# Substitutions in a nanobody against TOM34

Target, mitochondrial import receptor subunit TOM34: MASKLPDSVEGLRAIGNQSFRKGQYAEASALYCGALRLLQVRGSSDPEEESVLYSNEAACHLKDGKCTDCIKDCTSVLALVPFSMKPLLRRASAYEALEKYPRAYVDYKTVLQIDNSVASALKGINRMTRALMDSLGPEWRLKLRSIPVVPVSDQKRWNSLPSENKETTKNKSNETTKSTVPSAGDVE

Starting nanobody: QVQLQESGGGLVQPGGSLRLSCAASGRTFTIKLASWFRQAPGKEREFVAVALLSTGNTFYADSVQGRFTVSRDDAKNTVYLQMNSLKPEDTAVYYCAILAKLPGLQPQLYWGQGTQVTVSA

Folding the sequences together gives this model.
Amino acid sequence: MASKLPDSVEGLRAIGNQSFRKGQYAEASALYCGALRLLQVRGSSDPEEESVLYSNEAACHLKDGKCTDCIKDCTSVLALVPFSMKPLLRRASAYEALEKYPRAYVDYKTVLQIDNSVASALKGINRMTRALMDSLGPEWRLKLRSIPVVPVSDQKRWNSLPSENKETTKNKSNETTKSTVPSAGDVE
Amino acid sequence: QVQLQESGGGLVQPGGSLRLSCAASGRTFTIKLASWFRQAPGKEREFVAVALLSTGNTFYADSVQGRFTVSRDDAKNTVYLQMNSLKPEDTAVYYCAILAKLPGLQPQLYWGQGTQVTVSA
């Protein structure tokens, strides 16, 4: 922790970016969180700047294997700036690491509906298709009811997914997940 | 910079129809997608419809599927939302949101000012 922190959003973000690029993800996250608090205390309505800070924090959490925190931040970005590609990809990766395959599938699919050339989303869809086939069988698309068409989540419809209500049919390893090369992208 | 102007809102009886328009203007830009959102008093903004440039596909919120249709007029850089069989629950301010790419910039999402739709009981 730096003993001389700037008292501006821009300064905290800049130091956070430096820490992130050095692989110091917990330090970077704390700096982005500090910048968020300063921005929110200021009381200004700047959804673009706020969304960048949440997006950067999500990247830190994903790299640190804090998948639940990554999902929360990505969801906050998408509420502010719909159709943002990095948050969708990061949230998909975090859902995948938590073995929440239907939700990961939806986020990867959303990316491809926006831009069908994104290689990481195509690879993600292929992995999720195999995982959903294994857990729900060949009719897995019907068991997901329909593919969500809302680019910002409608989380109420996910409460009834079959994979979240079934007994554990997969050999889950520990709930601790290690981030092993999902592309989190660079910070901004 | 891209500027969006919505029009076509108003007061309508249940079962009626309205057509919203969103005209995009500005210097050189490319539309990547065009969408509609709405916000009722005291509620969060919610997704209504989107038209994707990459595939030509359209998608709708479940609450409006089969009643609303999004379309485009590329010559006029205008996006439309045809709203049929309107219900009191459709009362909201409707916002156009366009993801646009300007030369040398990453695509950015631009918002209109909103147009009020009121479906009276």

The site combines helical target residues, including A79, Q113, I114 and R157, with loops carrying P82, F83, V149 and V150. Numbering is sequential along each chain and follows no antibody scheme.

In the starting complex, binder L33, S35, F37 and V50 surround the ring of target F83, while binder F37, L109 and W111 cover target P82. Binder L52 and F59 lie against target Q113, and binder F47 meets target V150. Binder R45 hydrogen-bonds to the target backbone at A79, and binder D62 forms a salt bridge with target R157.

All structures and outcomes here come from computational prediction, and none is measured. Each mutant is built on and compared with the current lead, initially the starting nanobody.

## Mutant 1: L33N

With L33N in CDR1, the design ranks lower. Leucine rests against target F83 and I114, whereas the asparagine mutant cannot be placed reliably on the target. A polar amide probably gives up its water between these two hydrophobic side chains without gaining a partner.

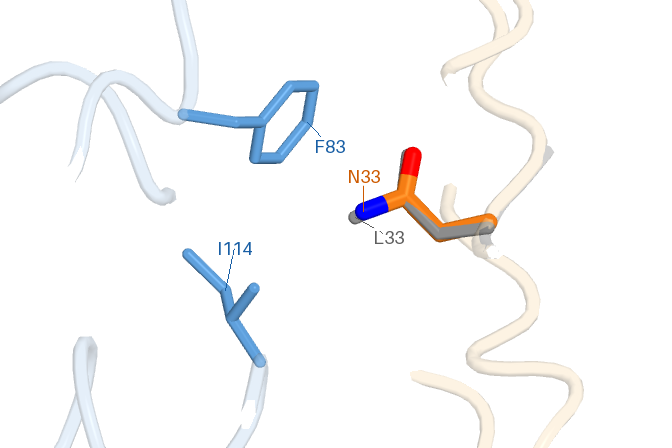
L33N overlaid on the earlier pose, with the old side chain gray, the new one orange, and target F83 and I114 blue. These views use one predicted model apiece and draw its polar contacts as dashes; the text follows the consensus of the predictions, so the two can differ.

## Mutant 2: F59H

F59H in CDR2 is predicted to be harmful. Phenylalanine contacts target Q113 and V149, and with histidine no dependable binding mode emerges. The more polar imidazole may be a poorer neighbor for the target valine.

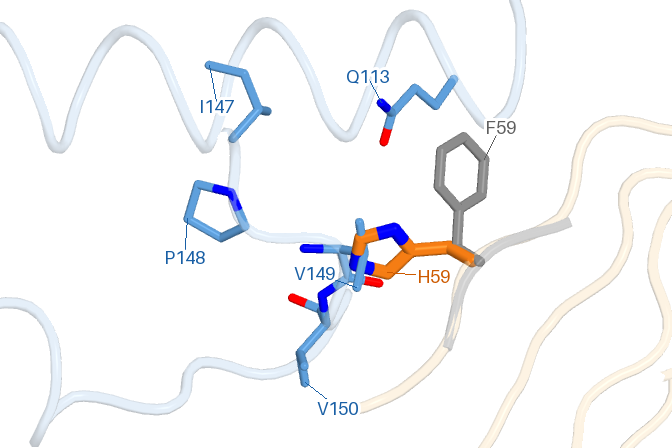
F59H overlaid on the earlier pose, with target Q113, V149 and V150.

## Mutant 3: S54A

The CDR2 substitution S54A ranks higher and becomes the current lead. Serine grazes target Q113 and I114, and alanine grazes only Q113. Shedding a hydroxyl with no target partner may help, but such faint contacts do not explain the gain.

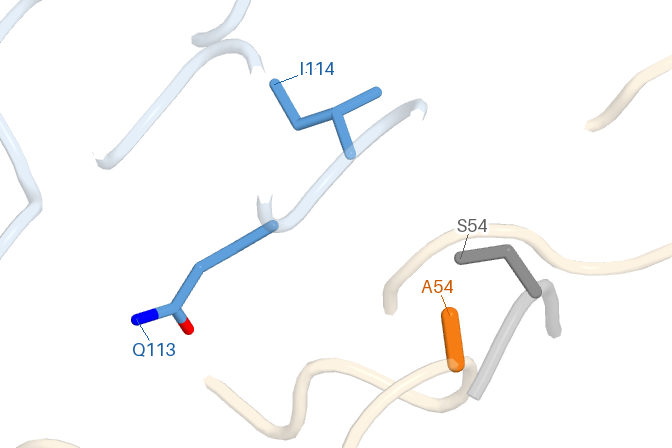
S54A beside target Q113 and I114.

## Mutant 4: L33F

Predicted affinity is far lower with L33F. Leucine's fit against target F83 and I114 gives way to an uncertain complex. Phenylalanine is also hydrophobic, so the likely problem is the size and flatness of its ring.

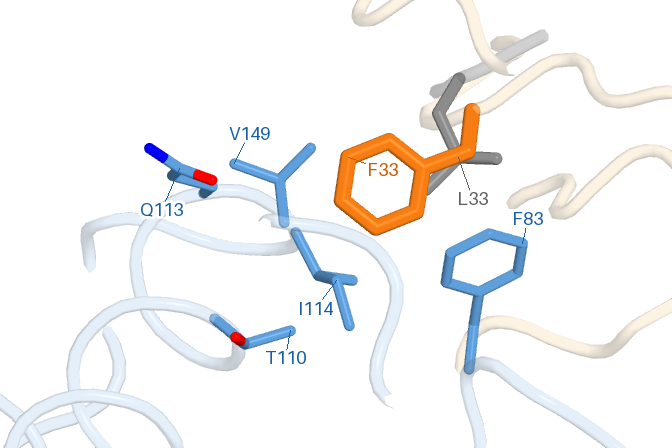
L33F with target F83, Q113, I114 and V149.

## Mutant 5: V50T

V50T in CDR2 is computed to be strongly unfavorable. In the current lead, valine touches target F83 and V150; the mutant finds no convincing position. Threonine has nearly the same shape, which suggests that the cost comes from placing a hydroxyl in a nonpolar contact.

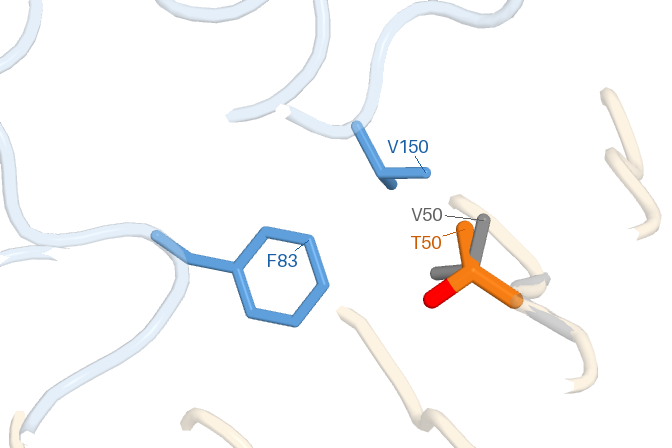
V50T superimposed on the earlier pose, with target F83 and V150.

## Mutant 6: L109I

L109I in CDR3 ranks lower. Leucine reaches both V81 and P82 of the target, while isoleucine keeps only P82. Moving the branch point toward the backbone appears to leave less of this target stretch covered.

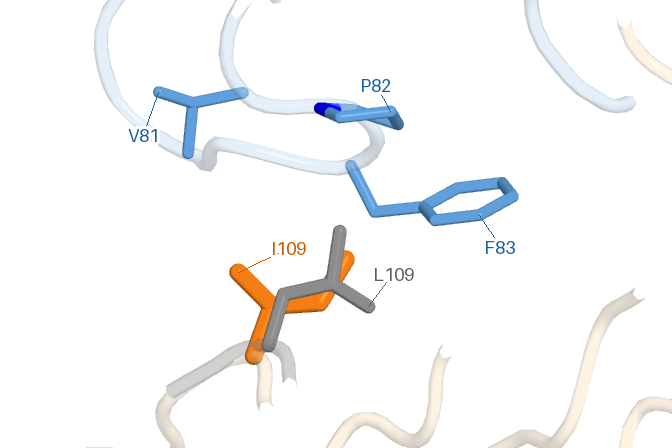
L109I next to target V81, P82 and F83.

## Mutant 7: L33E, S35N and T55G

Together, L33E, S35N and T55G are predicted to be very harmful. In the current lead, binder L33 and S35 flank target F83, and binder T55 brushes target Q113. The mutant has no trustworthy placement. Burying a glutamate beside the target ring is a plausible cause, though the three effects cannot be separated.

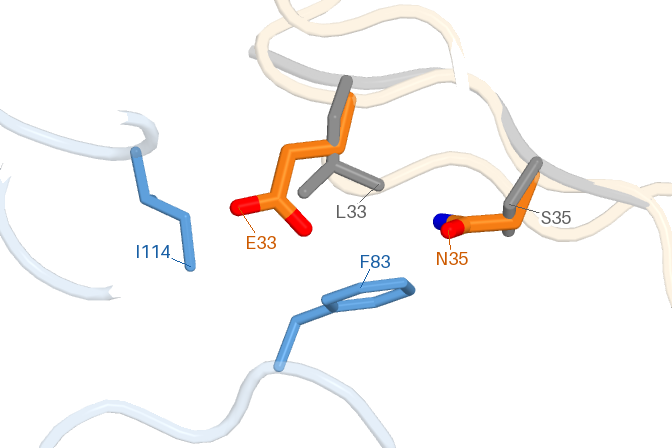
L33E and S35N overlaid on the earlier pose, with target F83 and I114.

## Mutant 8: F59P

F59P is computed to be favorable and joins S54A in the current lead. Proline gives up phenylalanine's contact with target Q113 but stays against target V149. Unlike histidine, it offers a compact nonpolar ring, and its restricted backbone may also steady this end of CDR2.

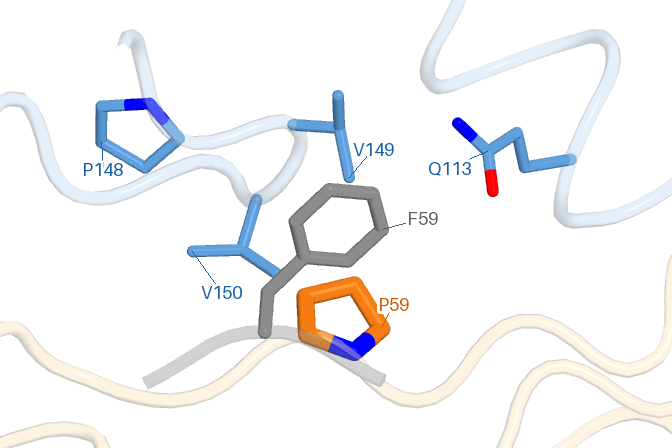
F59P with target Q113, P148, V149 and V150.

## Mutant 9: L109F

The L109F mutant ranks far lower. Phenylalanine keeps leucine's contacts with target V81 and P82 and adds F83, but binder R45 loses its hydrogen bond to the target backbone at L80. The bulkier ring may push the neighboring framework out of position, so that one added contact costs another.

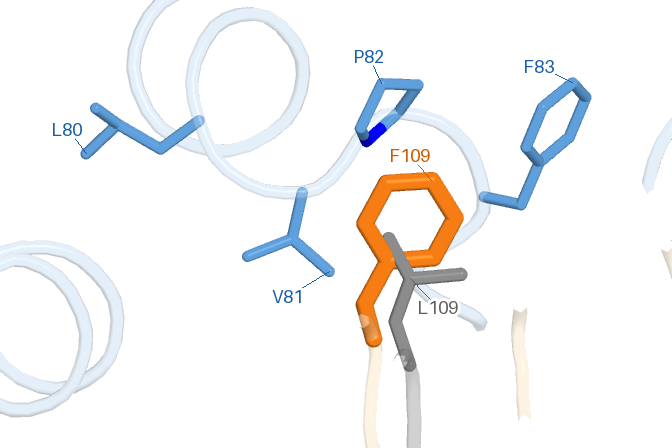
L109F alongside target L80, V81, P82 and F83.

## Mutant 10: P59A

P59A lowers predicted affinity. Alanine only skims target V149, where proline sits closely. Binder T55 and N57 also lose their hydrogen bonds to target Q113, and binder L109 loses target V81. These wider losses fit the idea that proline helps hold CDR2 in shape.

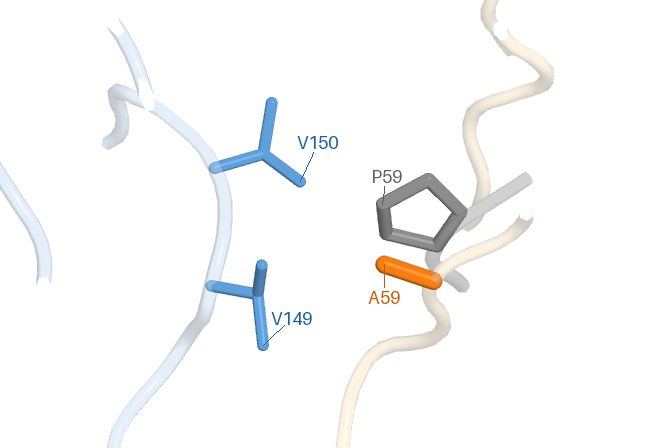
P59A near target V149 and V150.

## Mutant 11: L33I

L33I is predicted to be strongly harmful. Isoleucine contacts target F83 and I114 just as leucine does, yet binder N57 loses its hydrogen bond to target Q113 and binder L109 parts from target V81. The different branching may change how the nanobody seats, although the local contacts do not account for so large a drop.

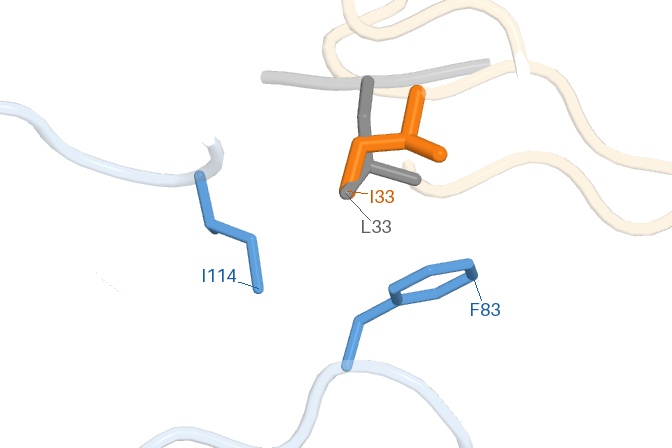
L33I with target F83 and I114.

## Mutant 12: A54E

With A54E, the design ranks much lower. Alanine lies at the edge of contact with target L112, Q113, I114 and N116, and glutamate leaves the binding mode unresolved. There is probably too little room, or too little water, for a long charged side chain.

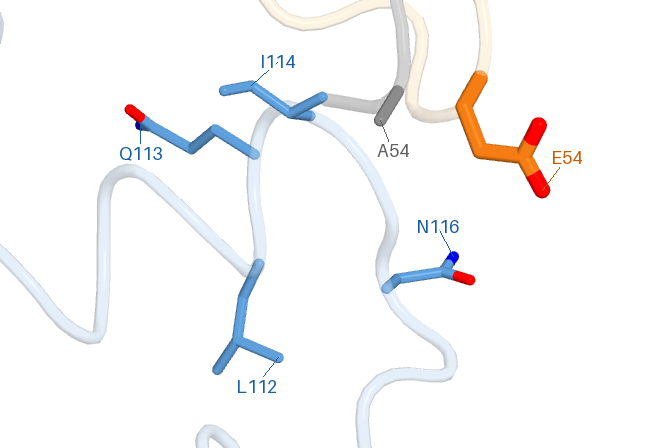
A54E with target L112, Q113, I114 and N116.

## Mutant 13: L33F, L52F and A54S

The combination of L33F, L52F and A54S is computed to be unfavorable. Binder F33 keeps target F83 but loses I114. Binder F52 extends leucine's contact with target Q113 to F83 and I114, and binder S54 replaces alanine's light contacts with a hydrogen bond to the target backbone at I114.

The nanobody also shifts: its S35 leaves target F83, and its R45 loses the backbone hydrogen bonds to target A79 and L80. The gains in CDR2 seem not to repay these losses.

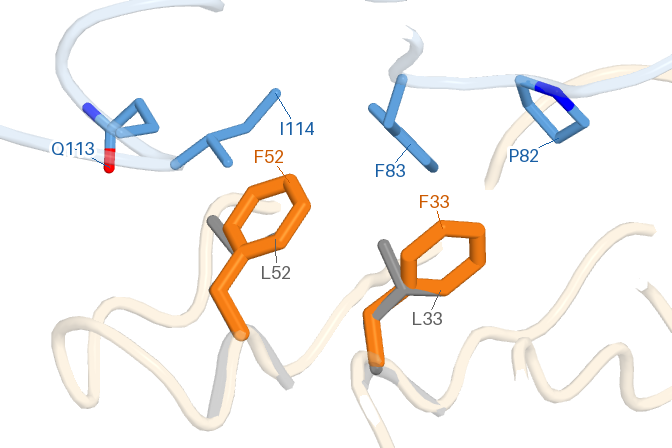
L52F and L33F with target P82, F83, Q113 and I114, the old binder laid onto the new pose.

## Mutant 14: L99Y

Predicted affinity is much lower for L99Y in CDR3. Leucine lightly touches target F83 and I114, and tyrosine is similarly loose against target F83 and M85. Hydrogen bonds disappear between binder R45 and target L80, and from binder T55 and N57 to target Q113. The larger ring may disturb both parts of the interface while gaining no firm contact itself.

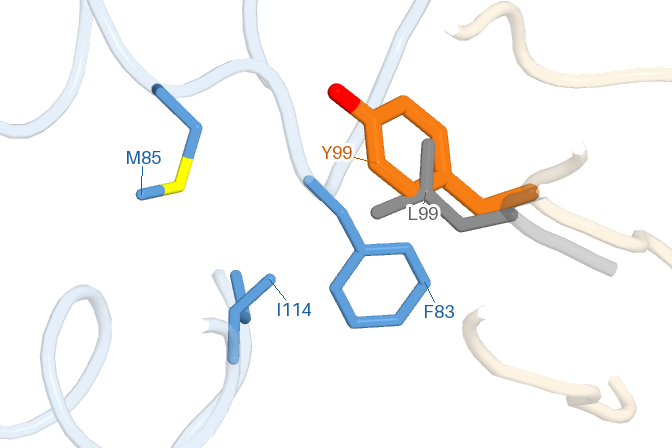
L99Y with target F83, M85 and I114.

## Mutant 15: L33F

L33F, now alone on the current lead carrying P59, again ranks far lower. Replacing the leucine that meets target F83 and I114 leaves no reliable complex. Mutant 13 suffers less on this same background, so its other substitutions may partly accommodate the ring.

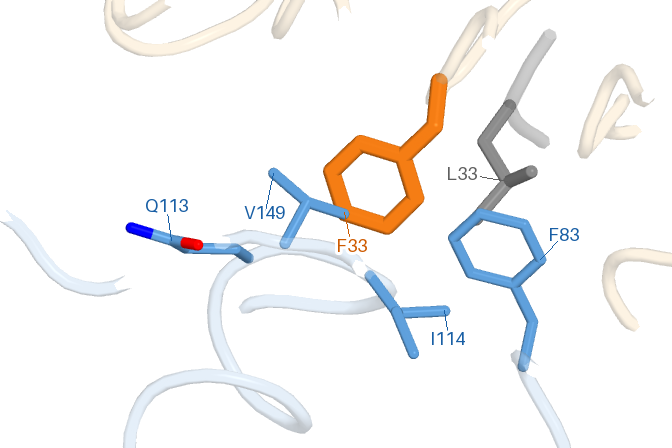
L33F beside target F83, Q113, I114 and V149.

## Mutant 16: L52Y, L53Y and Q108E

L52Y, L53Y and Q108E are together predicted to be helpful, and all three enter the current lead. Where binder L52 meets only target Q113, tyrosine spans target F83, Q113 and I114 and hydrogen-bonds to the target backbone at V149. Binder positions 53 and 108 have no consistent target contact before or after, and binder L109 loses target V81.

Tyrosine seems well suited to position 52, with a ring for the hydrophobic patch and a hydroxyl able to pair with exposed backbone. No mutant isolates it, however, so the gain belongs to the set.

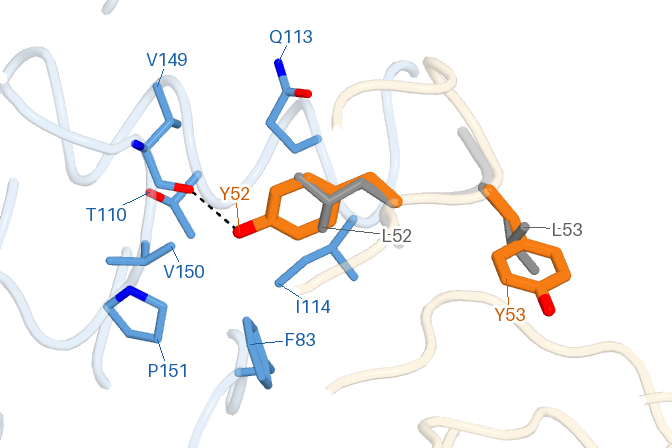
L52Y and L53Y with target F83, Q113, I114 and V149.

## Mutant 17: T55I

T55I in CDR2 ranks lower. Threonine both touches and hydrogen-bonds to target Q113, while isoleucine keeps the contact without the bond. Binder N57 loses its own bond to that glutamine, and binder P59 loses contact with target V150. The hydroxyl appears to support a small polar network around the target amide.

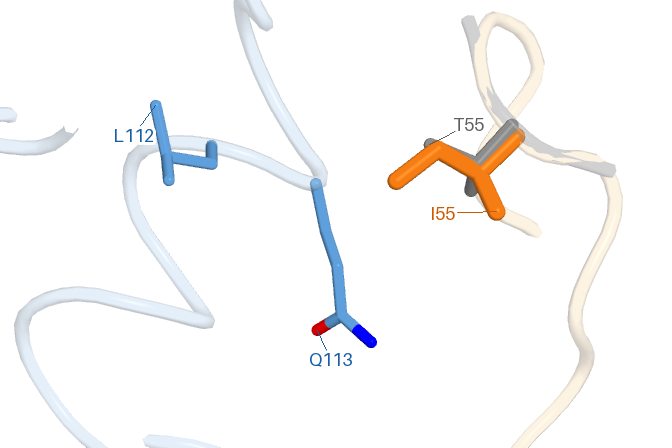
T55I beside target L112 and Q113.

## Mutant 18: K32R, L99Y and L109V

Combining K32R, L99Y and L109V is computed to be highly unfavorable. Binder K32 only grazes target I114, whereas arginine forms a salt bridge with target D115. Binder Y99 meets target I114 more fully than leucine does, but the shorter binder V109 nearly loses target P82. That loss may outweigh the new contacts, and L99Y alone already ranks far lower in mutant 14, but the individual shares are unknown.

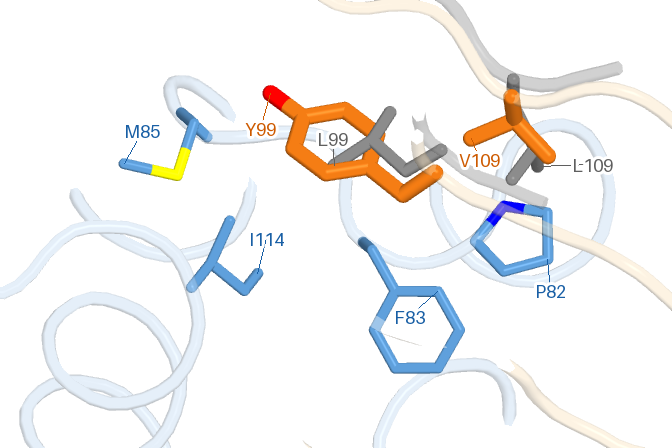
L99Y and L109V with target P82, F83, M85 and I114.

## The resulting design

The best design overall is mutant 16: QVQLQESGGGLVQPGGSLRLSCAASGRTFTIKLASWFRQAPGKEREFVAVAYYATGNTPYADSVQGRFTVSRDDAKNTVYLQMNSLKPEDTAVYYCAILAKLPGLQPELYWGQGTQVTVSA

It carries L52Y, L53Y, S54A, F59P and Q108E. It ranks far higher than the starting nanobody, and its interface is predicted with confidence.

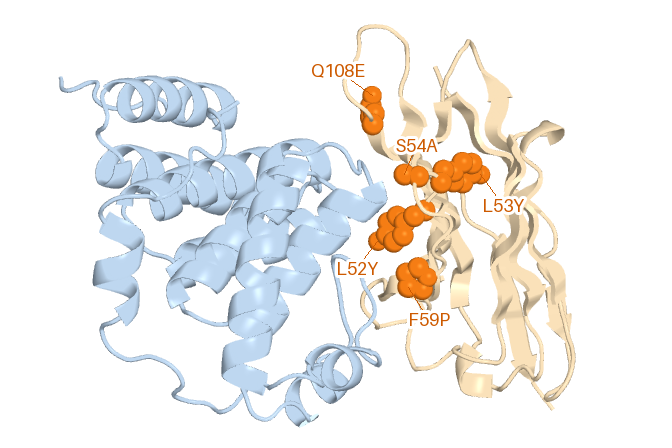
The whole final complex, with the target pale blue, the binder pale orange and side chains that differ from the start as orange spheres.

## What TOM34 wants from a binder

The predictions favor a closely fitted, largely nonpolar surface around target P82, F83 and I114. Leucine is preferred at binder positions 33 and 109, even over isoleucine, and valine over threonine at 50. Binder S35, F37 and W111 complete this surface. Nearby, binder F47 covers target V150, binder R45 holds the target backbone at A79 and L80, and binder D62 pairs with target R157 despite the like charge of target D154. None of these supporting residues is varied alone.

In CDR2, the favored pattern is a small alanine at 54, proline at 59 beside target V149 and V150, and hydrogen-bonding side chains at 55 and 57 for target Q113. Binder Y52, favored in company with Y53 and E108, links the hydrophobic patch to the target backbone at V149.

On the binder, the predictions argue against polar groups at 33 and 50, aromatic bulk at 33, 99 and 109, glutamate at 54, and loss of the hydroxyl at 55. They also disfavor added contacts that come at the expense of binder R45's hydrogen bonds to the target backbone.